Designing a nanobody against a Chryseobacterium sialidase family protein

The target is a sialidase family protein from an unclassified Chryseobacterium, possibly just one domain of it. The site combines short strands near the start of the chain with neighbouring loops, and includes acidic, aromatic and glycine residues.

Target sequence: MYSVDFYDDHFGIAAGGDYTKQEANVNNIATTHDGGETWQIQASGQNAGYTTCVKIKPGSKGKEIIAVGDRHISYSSDFGKTWKKISDEKGFFVCEWADASTVVFAGNSRIAVLKLKF

Starting nanobody: QVQLVETGGGLVQAGGSLRLSCVASGGTSNIIKMGWFRQAPGKERDFVAGIISSDGRTYYQDSVKGRFTISRDNAKNTVYLQMNSLKPEDTAVYYCKAIVRGPGDPFISYAVWGRGTLVTVSS

This is the structural model for those sequences.
Amino acid sequence: MYSVDFYDDHFGIAAGGDYTKQEANVNNIATTHDGGETWQIQASGQNAGYTTCVKIKPGSKGKEIIAVGDRHISYSSDFGKTWKKISDEKGFFVCEWADASTVVFAGNSRIAVLKLKF
Amino acid sequence: QVQLVETGGGLVQAGGSLRLSCVASGGTSNIIKMGWFRQAPGKERDFVAGIISSDGRTYYQDSVKGRFTISRDNAKNTVYLQMNSLKPEDTAVYYCKAIVRGPGDPFISYAVWGRGTLVTVSS
Repeated sequence: MYSVDFYDDHFGIAAGGDYTKQEANVNNIATTHDGGETWQIQASGQNAGYTTCVKIKPGSKGKEIIAVGDRHISYSSDFGKTWKKISDEKGFFVCEWADASTVVFAGNSRIAVLKLKF
Repeated sequence: QVQLVETGGGLVQAGGSLRLSCVASGGTSNIIKMGWFRQAPGKERDFVAGIISSDGRTYYQDSVKGRFTISRDNAKNTVYLQMNSLKPEDTAVYYCKAIVRGPGDPFISYAVWGRGTLVTVSS
């Protein structure tokens, strides 16, 4: 099972994994440049693991992306090629950009708002 | 397997309007996005408009922005293309396309195309 988001007809990102293996981070993120017909693995072995939601920042043309899983919130500023874990908070599994600097997270009867500094 | 059937093509005078429909059947919960493409004689298929299944966000080729609108009705598994202010250069066979999540591997997906519907815009 995986989450997928598209910026336009060309760029998209997918992430997922096996929820029983939360720290497994090999081949669990991919990007597309042809609208989802082919996918290229990104950041294998170099991400925070199982991911339930990926969302591209509005207006970023695919450059800036938030990812969330039960054990991490992570951010990319290079089209998903590299990732920084920005929180170890547990229990979130969905996210949505509220604006260009604000992301809302939900899961396990909790809601959190993160204001990002760029 | 996902199948796509387009309807609504026809002959229209410049400045007129047409509405195309694309009905999807079979495995439609696996569709991750849909779109419209067009192919004029002797040219490659060109993107027109697309819609993302997860959030309904739409995007358009610059030449049709403001004139064409893509929309969907999830209850009918149907995507529409409302074409207004038609020009002779919009004449083409219009194709519906879906990107479909494949079985097994989470990063395998494939394109499905409809048979196309002809739109002719006369001057």

Residues are numbered sequentially along each chain, without an antibody numbering scheme. Every mutation is in the nanobody, and each trial is compared with the working design, the best so far. All structures and binding effects here are computed, and it would take experiments to confirm them.

1. What happens when Phe107 goes to Tyr and Ala111 to Lys, both in CDR3? The pair is predicted to weaken binding. Tyr107 adds a hydrogen bond to the backbone of target Asn28 but loses Phe's contact with Ile41, while Lys111 forms a salt bridge with target Glu37. The hydroxyl may be awkward in this largely nonpolar spot, though the trial cannot separate the two mutations.

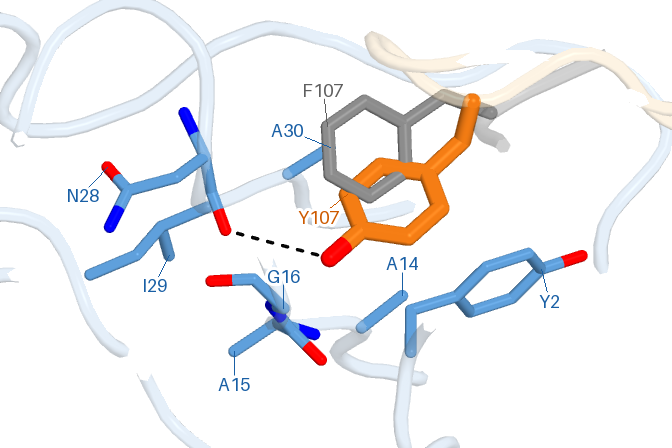
Phe107 to Tyr near target Ala14, Asn28, Ile29 and Ala30, with the old side chain gray, the new one orange and target residues blue. Here and below, any dashes link polar atoms that lie close in one sampled model; a bond that most other predictions lack is treated as absent in the text.

2. What if Ala111 to Lys is paired with Arg57 to Lys in CDR2? This is a better predicted binder and becomes the working design. Like Arg, Lys57 bridges to target Asp5 and hydrogen-bonds to the Phe6 backbone. Lys111 again pairs with target Glu37, and the nanobody's Asp55 gains a salt bridge to target Lys55. The added charge pairing plausibly helps, and Tyr107 now looks the likelier liability in trial 1.

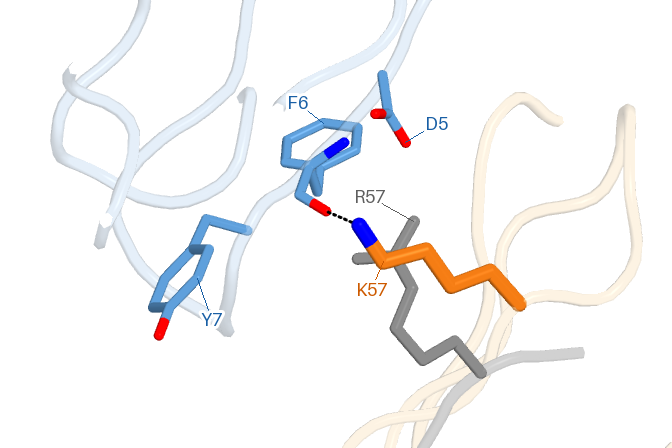
Arg57 to Lys beside target Asp5, Phe6 and Tyr7.

3. How does CDR2 take Ser54 to Met and Tyr59 to Leu? Together they are predicted to strengthen binding, and both carry forward. Ser54 only grazed target Val4, whereas the longer Met rests against Ser3. Leu59 keeps contact with target Asp8 but gives up Phe6 and Asp9. Met's reach may outweigh that loss, but neither mutation is tested alone.

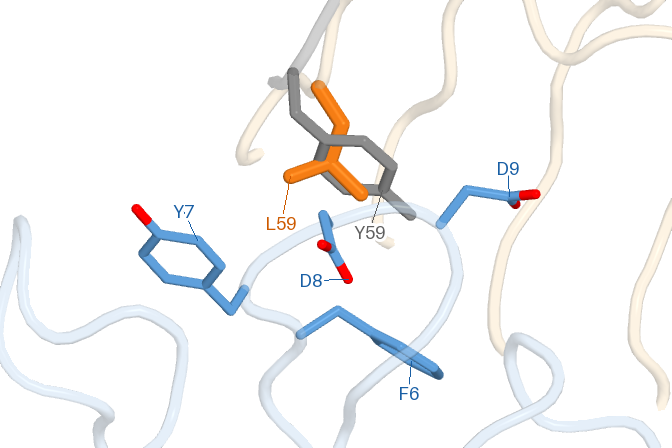
Tyr59 to Leu alongside target Phe6, Tyr7, Asp8 and Asp9.

4. What does Ile52 to Gly do in CDR2? Predicted binding weakens sharply. Ile lay against the ring of target Phe6, while Gly makes no lasting contact with the target. Removing the side chain probably leaves a hydrophobic gap and may also loosen the loop.

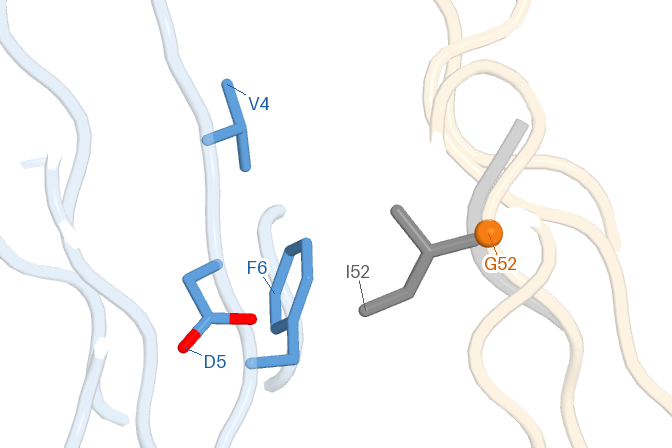
Ile52 to Gly next to target Val4, Asp5 and Phe6.

5. How about Phe107 to Thr? The result is a poorer predicted binder. Thr still touches target Trp39 and Ile41 but no longer reaches Ala14, Asn28, Ile29 or Ala30. A small, partly polar side chain seems unable to cover the surface that the ring did.

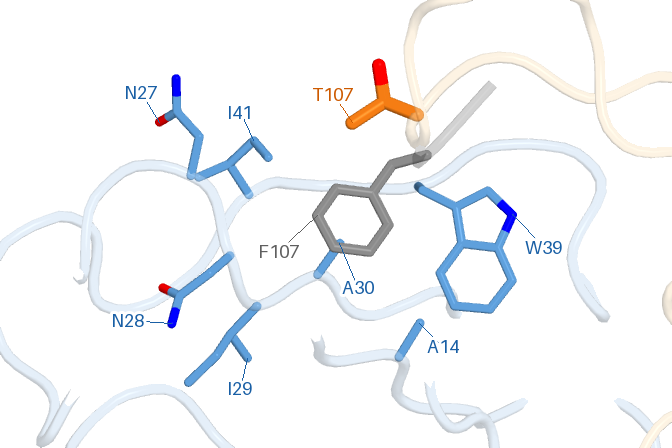
Phe107 to Thr among target Ala14, Asn28, Ile29, Ala30, Trp39 and Ile41.

6. What comes of Ile99 to Leu in CDR3? It is predicted to weaken binding. Leu keeps target Gly36 but loses Glu37. The nanobody's Lys33 also loses its links to target Asp9 and Gly35, and Ser109 its bond to the Glu37 backbone. Moving the side chain's branch point appears to unsettle the neighbouring polar contacts.

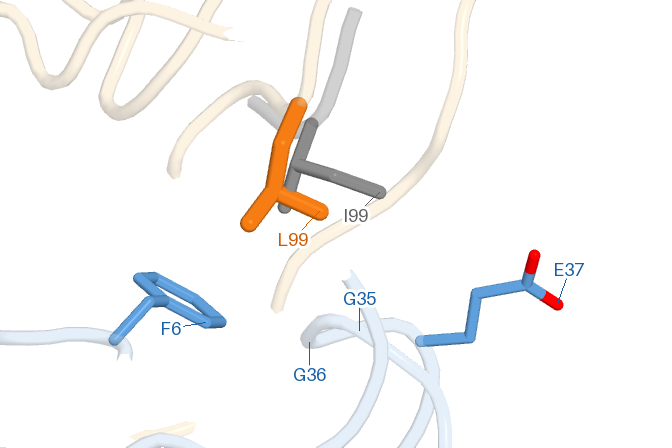
Ile99 to Leu near target Phe6, Gly35, Gly36 and Glu37.

7. What follows from Pro106 to Trp in CDR3? This mutation is predicted to strengthen binding and joins the working design. Pro only brushed target Met1. Trp spreads across Met1, Ala14 to Gly17 and Asn27 to Ala30, and hydrogen-bonds to the Asn27 backbone. The small alanines and glycines probably leave room for its broad ring, which takes over some of the surface that the nanobody's Phe107 had covered.

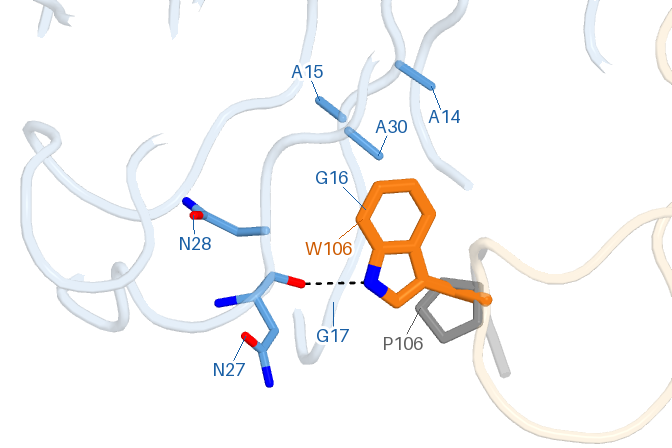
Pro106 to Trp with target Ala14 to Gly17, Asn27, Asn28 and Ala30.

8. What is the effect of Ile99 to Gln with Phe107 to Asp? The variant is a far poorer predicted binder and cannot be placed reliably on the target. Ile99 had lain against target Gly36 and Glu37, and Phe107 against Ile41. Both hydrophobic side chains become polar, and Asp brings negative charge to an acidic site, so either could be responsible.

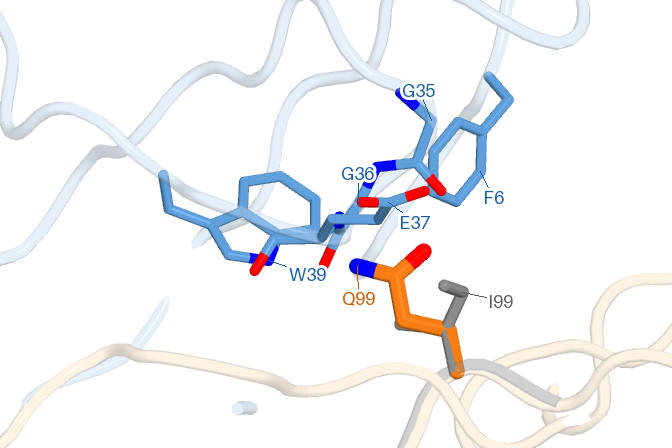
Ile99 to Gln, overlaid on the earlier design's pose, near target Gly35, Gly36, Glu37 and Trp39.

9. Where does Leu59 to Arg lead? Binding is predicted to weaken greatly, and the binding position becomes uncertain. Leu touched target Phe6 and Asp8. Arg might seem a natural partner for Asp8 or Asp9, but its long, charged side chain may fit poorly beside Phe6, where uncharged Tyr and Leu both sat.

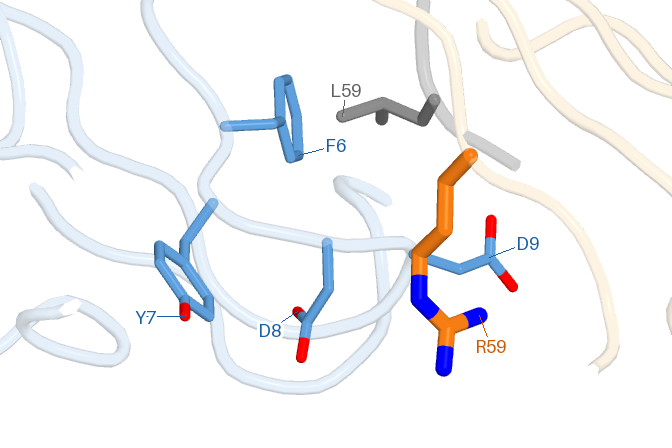
Leu59 to Arg beside target Phe6, Tyr7, Asp8 and Asp9.

10. What about Ile52 to His? This is a much poorer predicted binder, with no dependable docked arrangement. Ile was in contact with target Asp5 and Phe6. Since both Gly and a flat, polar ring fare badly here, the position seems to need nonpolar bulk of a particular shape.

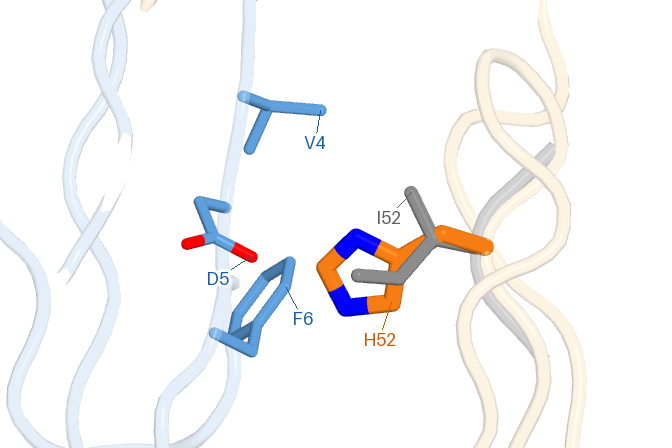
Ile52 to His, overlaid on the earlier design's pose, by target Val4, Asp5 and Phe6.

11. How do Lys33 to Trp in CDR1 and Ser109 to Leu in CDR3 fare? They are predicted to weaken binding severely, leaving no trustworthy complex. Lys33 touched target Phe6, bridged to Asp9 and bonded to the Gly35 backbone. Ser109 hydrogen-bonded to target Trp39 and the backbone of Gly36 and Glu37. The bulky replacements cannot reproduce this polar network, though their shares of the loss are unknown.

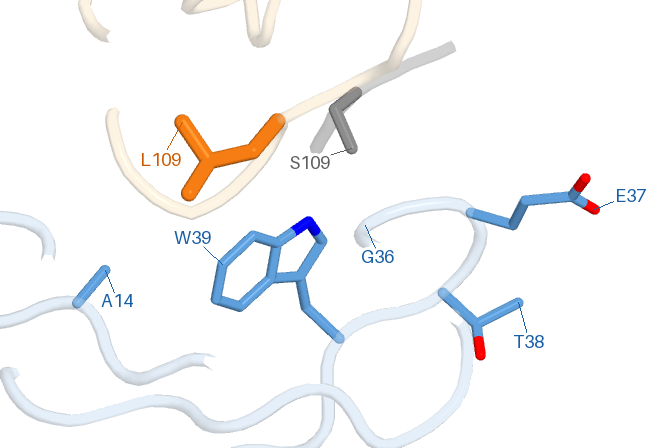
Ser109 to Leu near target Gly36, Glu37, Thr38 and Trp39.

12. What if Asp55 goes to Ser in CDR2 and Ser109 to Glu? Predicted binding is far weaker, and no convincing placement emerges. Ser55 lacks the charge that paired with target Lys55. Glu109 replaces a compact hydrogen-bond donor with a longer acid close to target Glu37, inviting crowding and repulsion. Either change could account for the result.

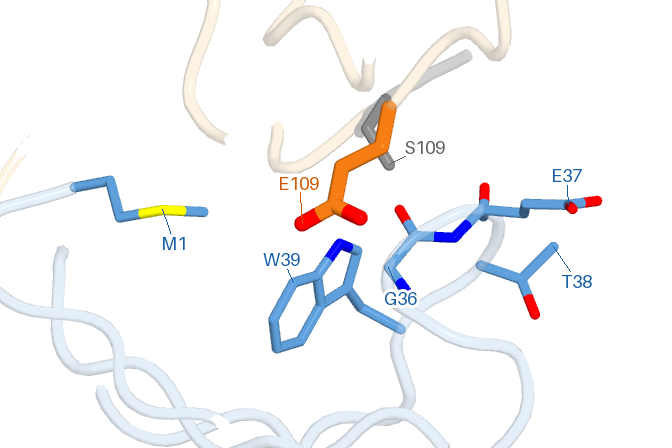
Ser109 to Glu, overlaid on the earlier design's pose, near target Gly36, Glu37, Thr38 and Trp39.

13. How does Ile52 to Leu do alongside Tyr110 to His in CDR3? The combination is a poorer predicted binder. Leu keeps target Phe6 but loses Asp5, and His110 gives up Tyr's faint contact with target Glu37. The drop is milder than with Gly or His at 52, consistent with a hydrophobic preference there, although His110 clouds the comparison.

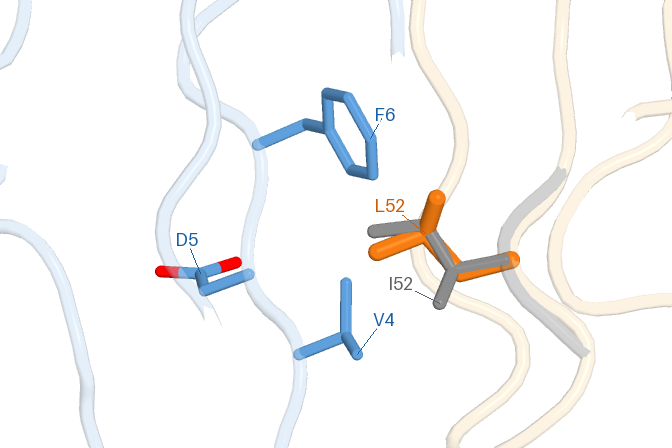
Ile52 to Leu against target Val4, Asp5 and Phe6.

14. What happens with Asp55 to Glu and Lys57 back to Arg? Together they are predicted to weaken binding substantially. Glu55 still pairs with target Lys55, and Arg57 with Asp5 and the Phe6 backbone. Elsewhere some contacts come and others go, including that of the nanobody's Ile52 with target Asp5. The larger side chains may shift the fit, but the contacts do not explain so large a drop.

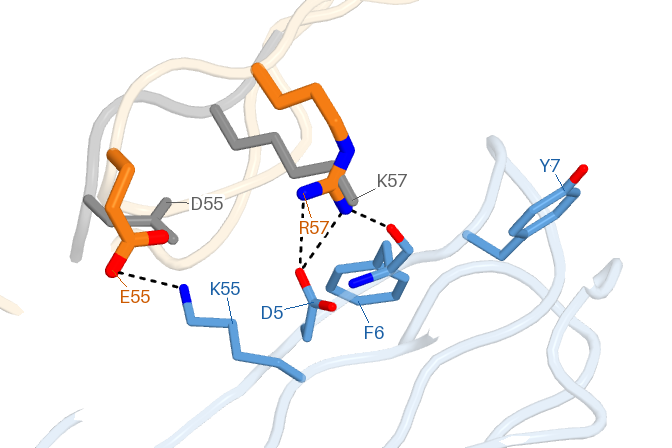
Lys57 to Arg and Asp55 to Glu, with target Asp5, Phe6, Tyr7 and Lys55.

15. What do Ser109 to Thr and Lys111 to Leu bring? They give a far poorer predicted binder. Ser109's hydrogen bonds to the target loop disappear, as does Lys111's salt bridge with Glu37. Instead, the backbones of Thr109 and Leu111 bond to those of target Val113 and Ile111, respectively. The nanobody is modelled in a different position, perhaps because CDR3 has lost its usual polar anchors.

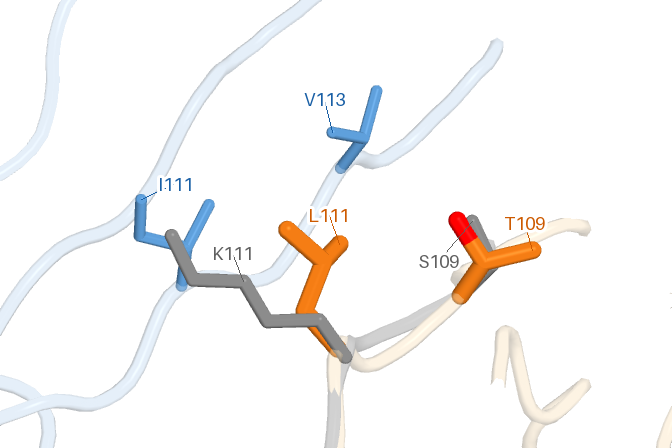
Ser109 to Thr and Lys111 to Leu, with the old binder overlaid on the new pose, beside target Ile111 and Val113.

16. What does Lys33 to Ile do on its own? It is predicted to weaken binding drastically, with no reliable fit to the target. Ile is hydrophobic enough for target Phe6 but has no amine to offer Asp9 or the Gly35 backbone. This suggests that Lys33's charged tip matters, and that its loss may have sufficed in trial 11.

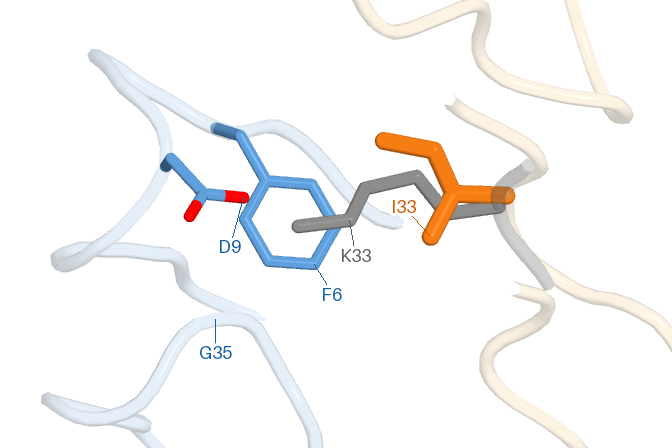
Lys33 to Ile, overlaid on the earlier design's pose, with target Phe6, Asp9 and Gly35.

The best design overall comes from trial 7 and carries Ser54 to Met, Arg57 to Lys, Tyr59 to Leu, Pro106 to Trp and Ala111 to Lys. It is a far better predicted binder than the starting nanobody, and its interface is modelled with confidence.

Final nanobody: QVQLVETGGGLVQAGGSLRLSCVASGGTSNIIKMGWFRQAPGKERDFVAGIISMDGKTLYQDSVKGRFTISRDNAKNTVYLQMNSLKPEDTAVYYCKAIVRGPGDWFISYKVWGRGTLVTVSS

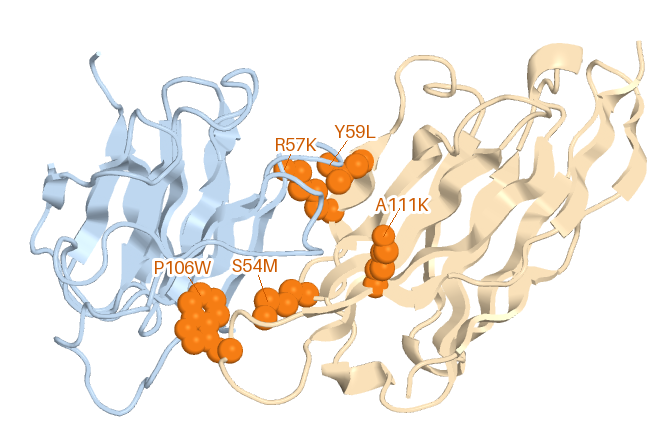
The whole final complex, with the target pale blue, the nanobody pale orange and the side chains that differ from the start as orange spheres.

So what does this target want? The predictions favor hydrophobic side chains of the right shape: Ile52 against target Phe6, Ile99 against Gly36 and Glu37, a broad Trp106 over the alanine- and glycine-rich patch, and Phe107 by Ile41. Met54 and Leu59 are supported as a pair.

They also favor well-placed charges and hydrogen bonds. Lys33, facing target Asp9, has the clearest support. Evidence from paired mutations points to Lys57 for target Asp5, Lys111 for Glu37, Asp55 for Lys55, and a small Ser109 to bond with the Gly36 to Trp39 loop.

The predictions argue against shrinking the side chains at 52 or 107, making the hydrophobic anchors polar, removing the amine at 33, or placing Arg at 59 just because acids are nearby. Even conservative swaps, such as Leu for Ile99, can weaken predicted binding.